# Mutating a nanobody against a bacterial DUF1476 domain-containing protein

Target, a bacterial DUF1476 domain-containing protein: MTTFNEREQGFEKKFALDSELKFKAESRRNKAVAEWAGAKLGLNDEQLHNYIKEVRKADLAEAGDDDVFRKLKGDFAAKGVAIDDAEIRSVMASALAQAVTDLESKG

Starting nanobody, numbered sequentially along the chain: QLQLVESGGGLVQAGGSMRLSCAASGSIINTLMGWHRQAPGKQRELVAAIFRTETFIDDSVKGRFTISRDNTKNTVYLQMNSLKVEDTAVYYCARYDYVGLTKLMYWGQGTQVTVSS

Predicted starting complex, target first:
């Protein structure tokens, strides 16, 4: 049965490249959510540039995705922007999924 | 099991320099690595991170601290120049890893840096 072995070898090759893909996907996700949030926060170009760095810093501070979520939620609250937790998490998930799709299709 | 061992900390006068090292028990070539610090009574904060040739340096230490790596020694370095009393903290090496898309972090034991006036 060569089909089972072919799937196993394909999985191992994809796993070996996984760390670079994940790093790039997270970087793209962080930029995308920062741009989305910046528009709602009314940031100008200089402020948005700095905000992208702040979101990247938040993502690197702790394990998991909760640190980015907490930063976005806190920033919206500080500016009085009403937005549901579900929308924030949906945008984060969609941006990550799109980043992975883009990186895998460009190969 | 992955191990991270920091070294190079100690007592230094303000304005001085110090280089911290973080030796990893495994390869770091495709691994996101970072330095964090925790001052007394404060939360741990990111100082610097490096993936391959891409670096992040926190604005509070930009121009004074530099992160680098030696892949053949599986070691990450933090060069700290123009040290201030505010830089006094325990410095922790961190390795980021992924299981699927879930990001995990592994921490070293930490090395104390004390900057005296």
């Amino acid at each position: 049965m060569t089909t089972f072995n072919e799937r196993e070898q394909g999985f191992e090759k994809k796993f070996a490249l996984d760390s670079e893909l994940k790093f790039k996907a997270e970087s793209r996700r962080n930029k995308a959510v920062a741009e989305w949030a910046g528009a709602k926060l009314g940031l100008n170009d200089e402020q948005l540039h700095n905000y992208i760095k702040e979101v990247r810093k938040a993502d690197l501070a702790e394990a998991g995705d909760d640190d980015v979520f907490r930063k976005l939620k806190g920033d919206f609250a500080a500016k009085g922007v009403a937005i549901d937790d579900a929308e924030i998490r949906s945008v984060m998930a969609s941006a990550l999924a799109q980043a992975v799709t883009d990186l895998e299709s460009k190969g | 099991q992955l191990q991270l061992v920091e070294s190079g900390g100690g007592l230094v006068q303000a304005g001085g320099s110090m280089r911290l090292s973080c030796a990893a028990s495994g390869s770091i070539i495709n691994t996101l690595m970072g330095w964090h610090r925790q001052a007394p009574g404060k939360q741990r904060e990111l100082v610097a991170a490096i993936f391959r040739t891409e670096t992040f340096i926190d604005d509070s230490v930009k121009g004074r601290f530099t992160i680098s790596r030696d892949n053949t020694k599986n070691t990450v370095y933090l060069q700290m120049n123009s040290l201030k009393v505010e830089d006094t903290a325990v410095y922790y090496c961190a390795r980021y890893d992924y299981v699927g898309l879930t990001k995990l972090m592994y921490w070293g034991q930490g090395t104390q840096v004390t900057v005296s006036s």

All structures and binding outcomes here were predicted by computer, and none was measured.

1. L104D replaced a CDR3 leucine that only grazed the target's Ala63. Owing to this mutation, the complex was predicted to strengthen, and L104D was carried forward. Asp104 made little contact either, but the binder's Lys103 now packed against target Glu26, while its Leu32 left target Leu60. The benefit was probably indirect, perhaps through the way the loop sat.

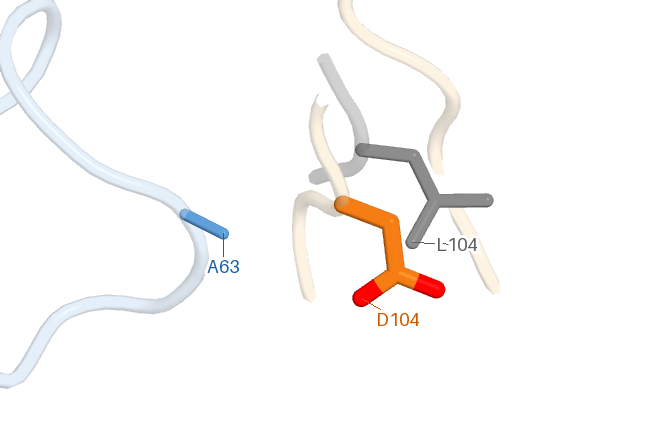
L104D beside target Ala63, with the old side chain in gray, the new one in orange and the target in blue. Throughout, dashed lines are the polar contacts of just the one model drawn; the discussion ignores those that don't recur across predictions.

2. Y98R changed a CDR3 tyrosine that lay against the target's Lys22 and Glu26 and hydrogen-bonded to the latter. With Y98R, the modelled association seemed to deteriorate sharply, and the mutation was dropped. The variant could not be placed reliably on the target. Arginine might look like a partner for target Glu26, but it removed an aromatic ring and may have been repelled by target Lys22.

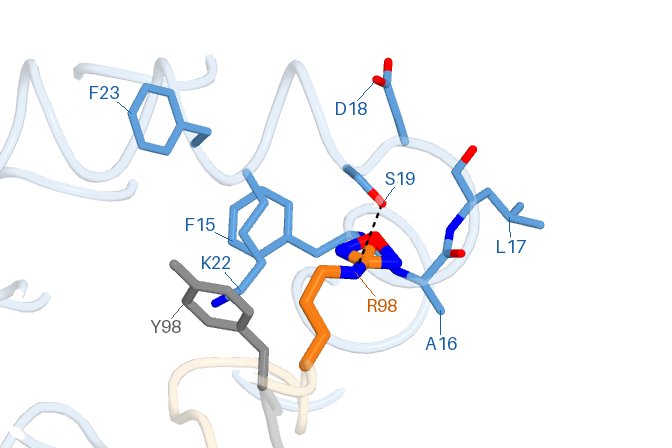
Y98R with target residues including Ser19, Lys22 and Phe23.

3. F56L+G100S altered Phe56 in CDR2, which rested on target Lys57 and Leu60, and Gly100 in CDR3, whose backbone hydrogen-bonded to target Lys22. This variant's affinity was estimated to be lower than that of the best design so far. Ser100 kept the backbone bond, but Leu56 packed only on target Arg56, and the binder's His36 lost target Ala61. The missing ring was a plausible cause, although the two mutations were not separated.

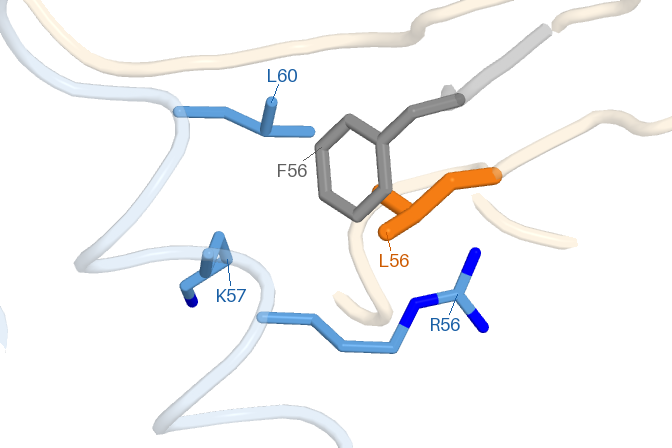
F56L with target Arg56, Lys57 and Leu60.

4. A49M enlarged a CDR2 alanine that just brushed the target's Leu60. Owing to A49M, the predicted complex weakened greatly, so alanine stayed. No dependable binding geometry emerged. There was probably too little room for methionine where several binder side chains already gathered around that leucine.

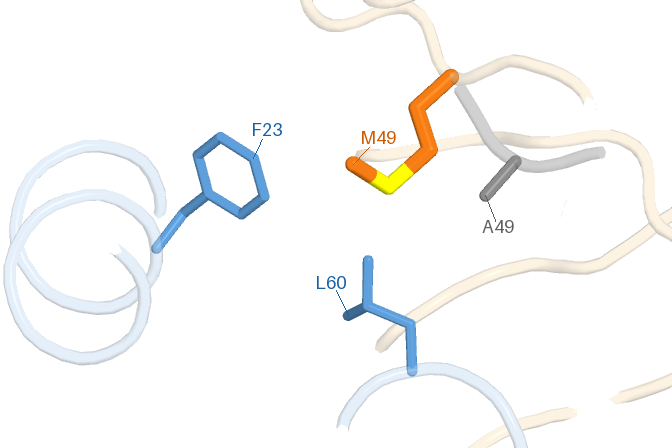
A49M with target Phe23 and Leu60.

5. F56Y added a hydroxyl to the binder ring that packed against target Lys57 and Leu60. With F56Y, the computed association seemed to deteriorate, and phenylalanine was retained. Tyr56 made only glancing contact with target Arg56 and Lys57. Being aromatic was apparently not enough, perhaps because the hydroxyl could not be accommodated without moving the ring off the leucine.

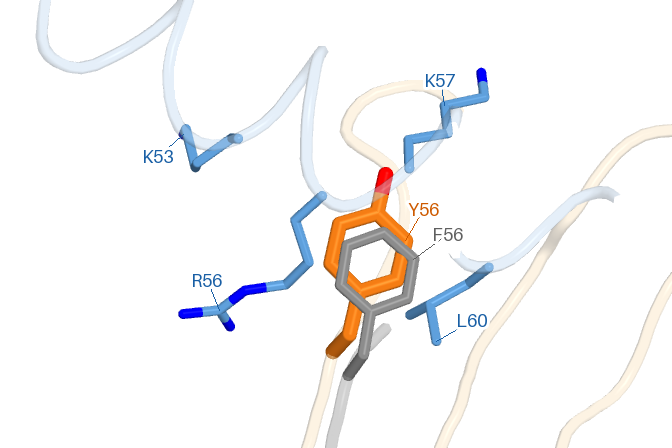
F56Y with target Lys53, Arg56, Lys57 and Leu60.

6. E54I+K103Y removed two binder charges. Glu54 in CDR2 had leaned on target Phe23, while Lys103 in CDR3 had formed salt bridges with target Glu26 and Asp59 and hydrogen bonds to the target backbone at Asp59 and Gly64. Affinity was estimated to be far lower than that of the best design so far. With no trustworthy pose to inspect, the loss of the salt bridges was a reasonable suspect, but either mutation could have contributed.

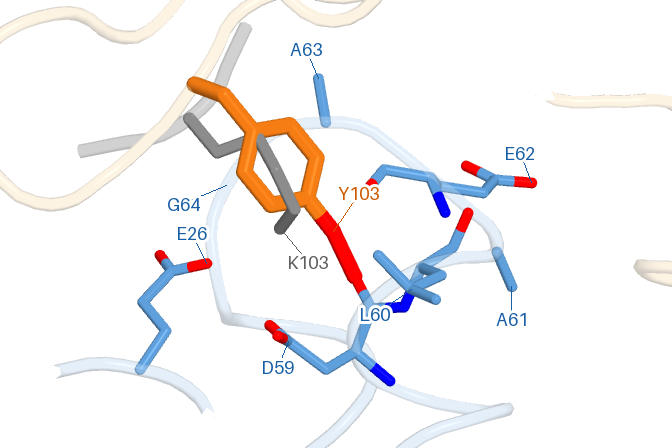
K103Y with target Glu26 and the stretch from Asp59 to Gly64.

7. D104A removed the carboxylate from the binder's Asp104, which scarcely reached target Ala63. Owing to D104A, the complex was predicted to weaken, and aspartate was kept. Ala104 was just as peripheral, yet the hydrogen bonds from binder Tyr98 to target Glu26 and from binder Gly100 to target Lys22 disappeared. Aspartate had now outperformed both leucine and alanine, suggesting that it helped position the rest of CDR3.

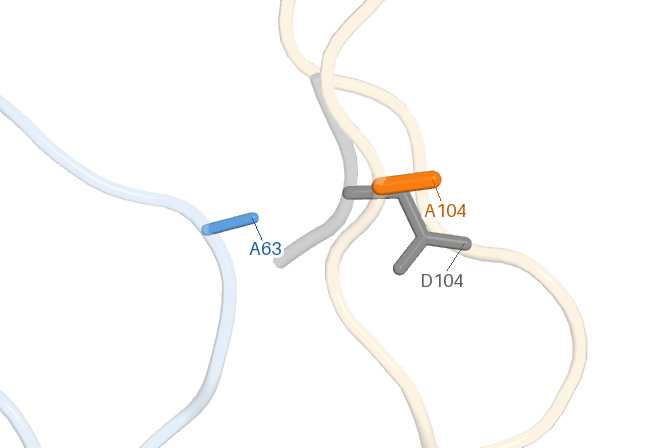
D104A beside target Ala63, with the earlier binder superimposed on the new pose.

8. I57Y swapped a CDR2 isoleucine that had no persistent contact with the target. With I57Y, the modelled association seemed to hold at about the same level, and the mutation was not adopted. Tyr57 found no lasting partner either, which probably explained why so different a side chain mattered so little.

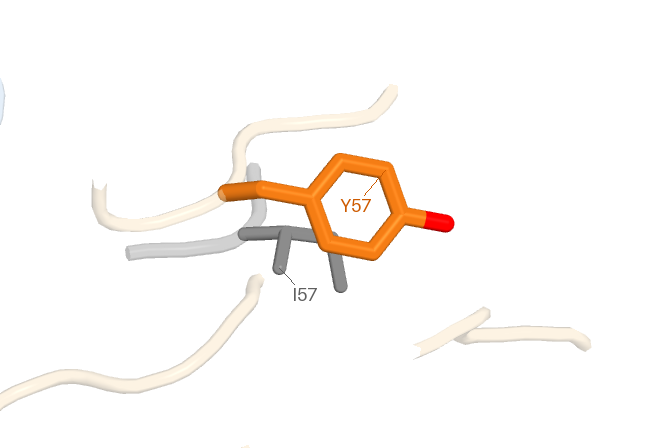
I57Y, with no target residue near enough to be drawn.

9. Y98D+K103N replaced the binder tyrosine lying on target Lys22 and Glu26 and the binder lysine bridging target Glu26 and Asp59. The variant's estimated affinity fell far below that of the best design so far. Its placement on the target was too uncertain to read contacts from. Losing a ring and a positive charge while adding an acid near target Glu26 probably suited this patch poorly, though the blame could not be divided.

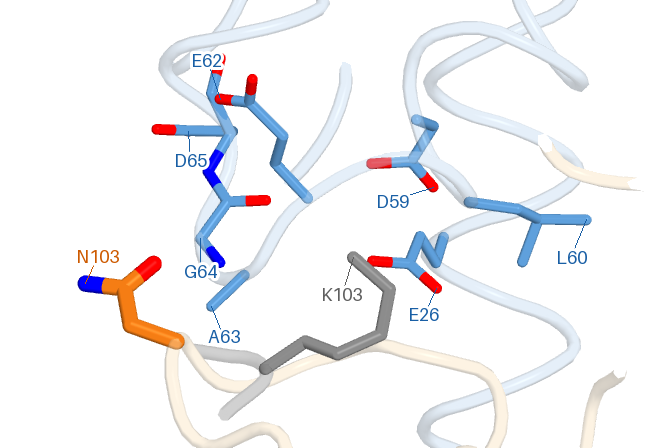
K103N superimposed on the earlier design's pose, with target residues including Glu26, Asp59 and Gly64.

10. F51W+G100N enlarged Phe51 in CDR2, which contacted target Ser19, Glu20 and Phe23, and binder Gly100, whose backbone bonded to target Lys22. Owing to the pair, the computed complex weakened, and neither was kept. Trp51 touched the same residues as before, but Asn100 lost the backbone bond, and binder Lys103 lost its salt bridge to target Glu26. That hinted at a disturbed CDR3 without clearing the tryptophan.

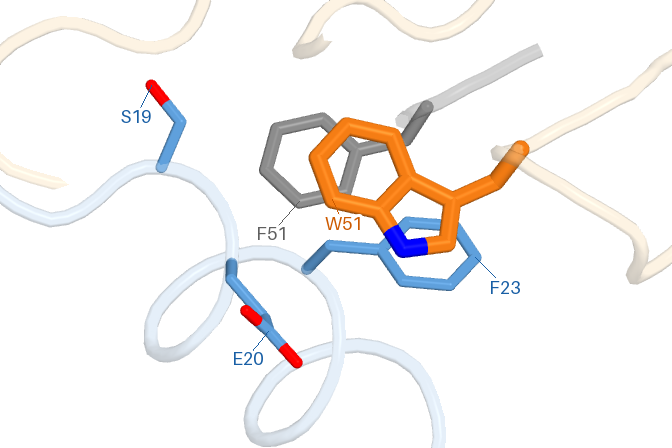
F51W with target Ser19, Glu20 and Phe23.

11. Y98I put a branched aliphatic side chain in place of the binder ring that engaged target Lys22 and Glu26. With Y98I, the predicted association seemed to deteriorate, so it was discarded. Ile98 packed only against target Ser19, and binder Lys103 also came away from target Glu26. Hydrophobicity alone appeared insufficient where a flat ring with a hydrogen-bond donor had been.

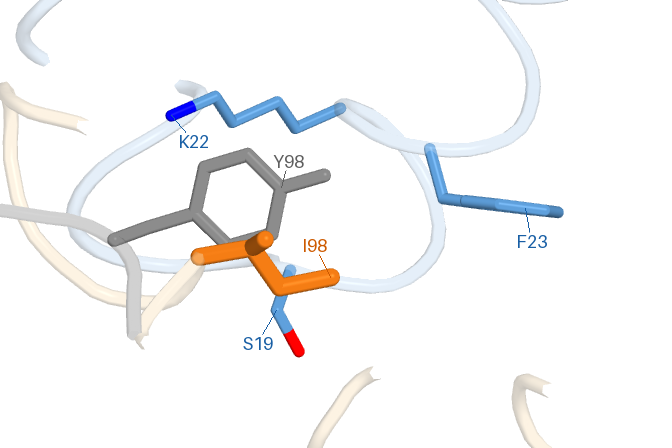
Y98I with target Ser19, Lys22 and Phe23, the earlier binder overlaid on the new pose.

12. R52N+Y98W changed Arg52 in CDR2, by then only skimming target Glu20, and binder Tyr98, which sat on target Lys22 and Glu26. Affinity was estimated to be higher than that of the best design so far, and both mutations joined L104D. Asn52 had no stable contact. Trp98 kept the tyrosine's partners, including the hydrogen bond to target Glu26, and added target Phe23, while binder Leu101 picked up target Phe11. The broader ring, still able to donate a hydrogen bond, offered a likely explanation, but neither mutation was tested alone.

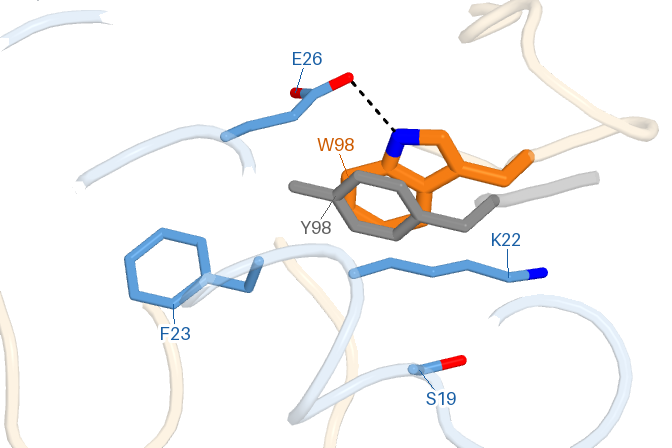
Y98W with target Ser19, Lys22, Phe23 and Glu26, the earlier binder overlaid on the new pose.

13. F56E+L101R put charges at two hydrophobic binder positions. Phe56 had covered target Arg56, Lys57 and Leu60, and Leu101 had touched target Glu8, Phe11 and Glu12. Owing to these mutations, the modelled complex weakened, and both were dropped. Glu56 packed only on target Arg56, while Arg101 hardly reached target Asp65. Neither formed a salt bridge despite the opposite charges nearby, so packing was apparently given up for little return.

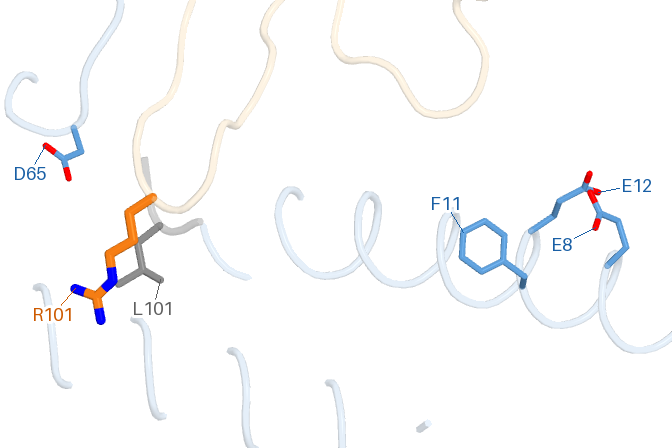
L101R with target Glu8, Phe11, Glu12 and Asp65.

14. K103Y, this time alone, replaced the binder lysine that paired with target Glu26 and Asp59. With K103Y, the computed association seemed to deteriorate, and lysine stayed. Tyr103 hydrogen-bonded to target Asp59, Leu60 and Gly64, but the salt bridges were gone, as was the bond from binder Trp98 to target Glu26. Neutral contacts apparently could not stand in for a positive charge between two acids.

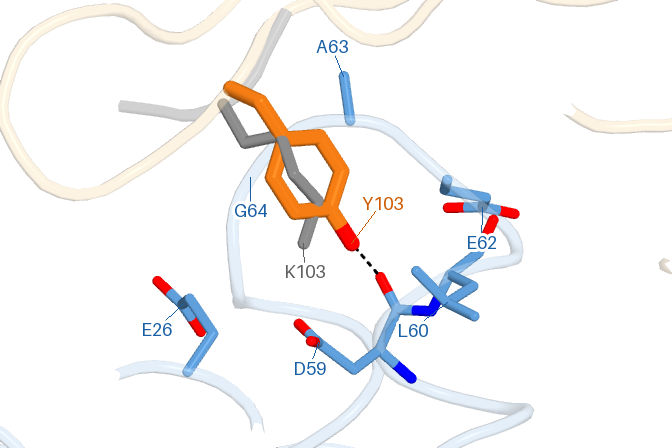
K103Y with target Glu26, Asp59, Leu60, Glu62, Ala63 and Gly64.

15. L101Y+M105Y changed two CDR3 residues: Leu101, against target Glu8, Phe11 and Glu12, and Met105, against the target's loop residues Glu62 and Ala63. This variant's affinity was estimated to be below that of the best design so far. Tyr101 made no consistent contact. Tyr105 packed on target Ala61 and bonded to the backbone of target Leu60, while binder Tyr96 lost both its bond and its packing there. One tyrosine may have displaced another, though position 101 could also have mattered.

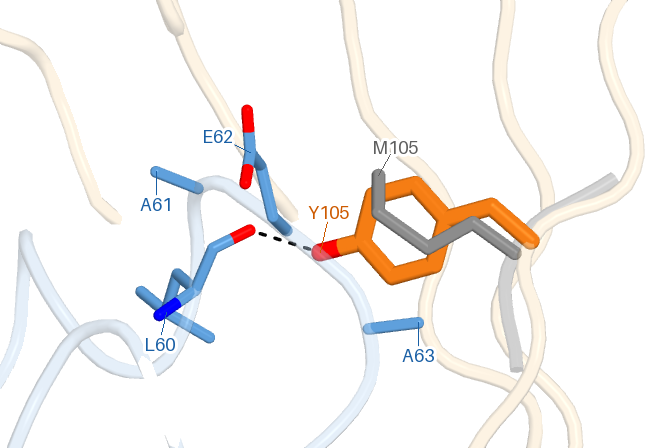
M105Y with target Leu60, Ala61, Glu62 and Ala63.

16. L101W enlarged the binder leucine that touched target Glu8, Phe11 and Glu12. Owing to L101W, the complex was predicted to strengthen, and this variant became the best design so far. Trp101 occupied a different, helical patch made of target Lys22, Ala25, Glu26, Leu96 and Val100. The large indole probably spanned enough nonpolar surface to outweigh a lost hydrogen bond from binder Lys103 to the backbone of target Asp59.

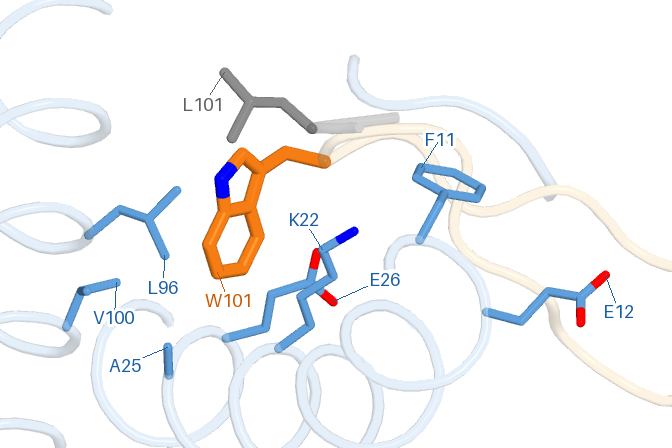
L101W with target Phe11, Glu12, Lys22, Ala25, Glu26, Leu96 and Val100.

17. F56Q+W101L removed the binder's phenyl ring from target Arg56, Lys57 and Leu60, and its indole from the patch around target Ala25 and Leu96. With both mutations, the modelled association seemed to deteriorate, and neither was retained. Gln56 hydrogen-bonded to target Arg56 but lost the other two partners, Leu101 settled nowhere, and binder Thr102 left target Gly64 and Asp65. Reduced packing at either site could have been responsible.

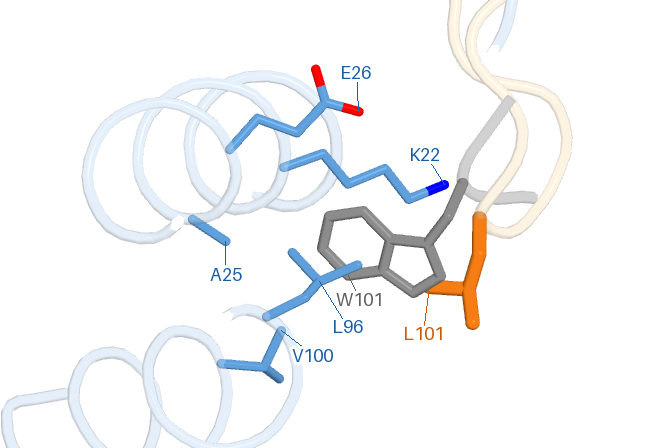
W101L with target Lys22, Ala25, Glu26, Leu96 and Val100.

18. W101Y put a smaller aromatic in place of the binder tryptophan spanning target Lys22, Ala25, Glu26, Leu96 and Val100. Its affinity was estimated to be lower than that of the best design so far. Tyr101 held on to only Leu96 and Val100 of that group, and binder Thr102 again lost its contacts with the target loop. A single ring seemed too small to cover both sides of the patch.

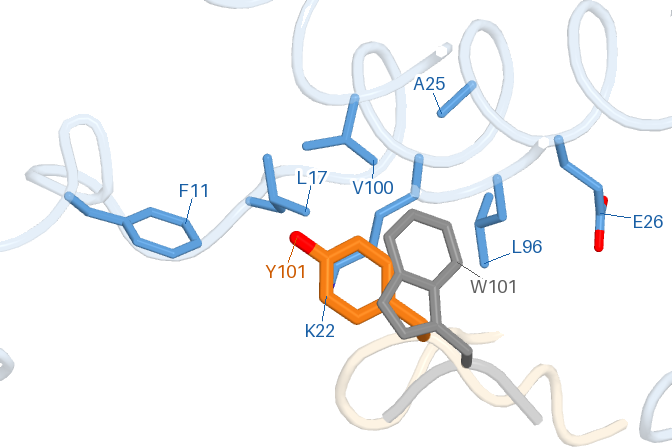
W101Y with target residues including Lys22, Ala25, Glu26, Leu96 and Val100.

19. W101F exchanged the same tryptophan, which reached from target Lys22 across to Val100, for a plain phenyl ring. Owing to W101F, the predicted complex weakened, and tryptophan remained. Phe101 packed on target Phe15 and Leu96 only, and binder Thr102 lost target Asp65. Together with the leucine and tyrosine results, this suggested that the indole's size and shape mattered more than hydrophobicity alone.

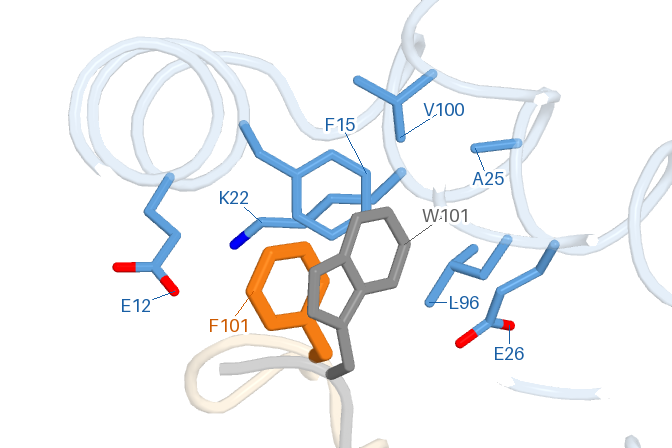
W101F with target residues including Phe15, Lys22, Ala25, Leu96 and Val100.

The best design overall was variant 16, carrying R52N+Y98W+L101W+L104D. It was predicted to bind far better than the starting nanobody, with moderate confidence in the modelled interface.

Final sequence: QLQLVESGGGLVQAGGSMRLSCAASGSIINTLMGWHRQAPGKQRELVAAIFNTETFIDDSVKGRFTISRDNTKNTVYLQMNSLKVEDTAVYYCARYDWVGWTKDMYWGQGTQVTVSS

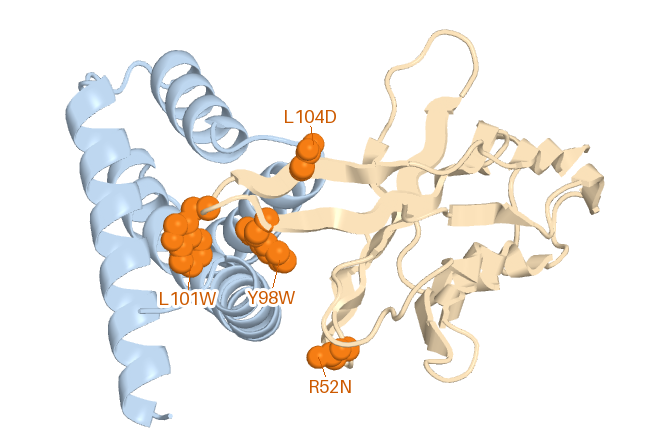
The whole final complex, with the target in pale blue, the binder in pale orange and the side chains that differ from the start as orange spheres.

For this target, the predictions favored large aromatics and a well-placed positive charge in CDR3. Binder position 101 did best with tryptophan, which reached from target Lys22, Ala25 and Glu26 to Leu96 and Val100. Position 98 suited a ring able to donate a hydrogen bond to target Glu26, either tyrosine or tryptophan, with the latter's gain seen only alongside R52N. Position 103 favored lysine between target Glu26 and Asp59, and position 104 favored aspartate despite making almost no contact.

The other main anchor was the target's Leu60, surrounded by binder Leu32, Leu46, Phe56 and Tyr96. The predictions favored phenylalanine at position 56 and the small alanine at position 49. Binder Phe51, Glu54, Gly100 and Met105 also contacted the target, but were only changed in paired mutations, so their individual needs remained uncertain. The salt bridges from binder Asp58 and Asp59 to target Lys57 and Lys53, respectively, were never probed.

The changes to avoid, as far as the predictions went, were charged or aliphatic residues at binder position 98, smaller side chains at 101, loss of the charge at 103 or 104, extra bulk at 49 and a hydroxyl on the ring at 56. New hydrogen bonds did not rescue variants that gave up established packing or salt bridges.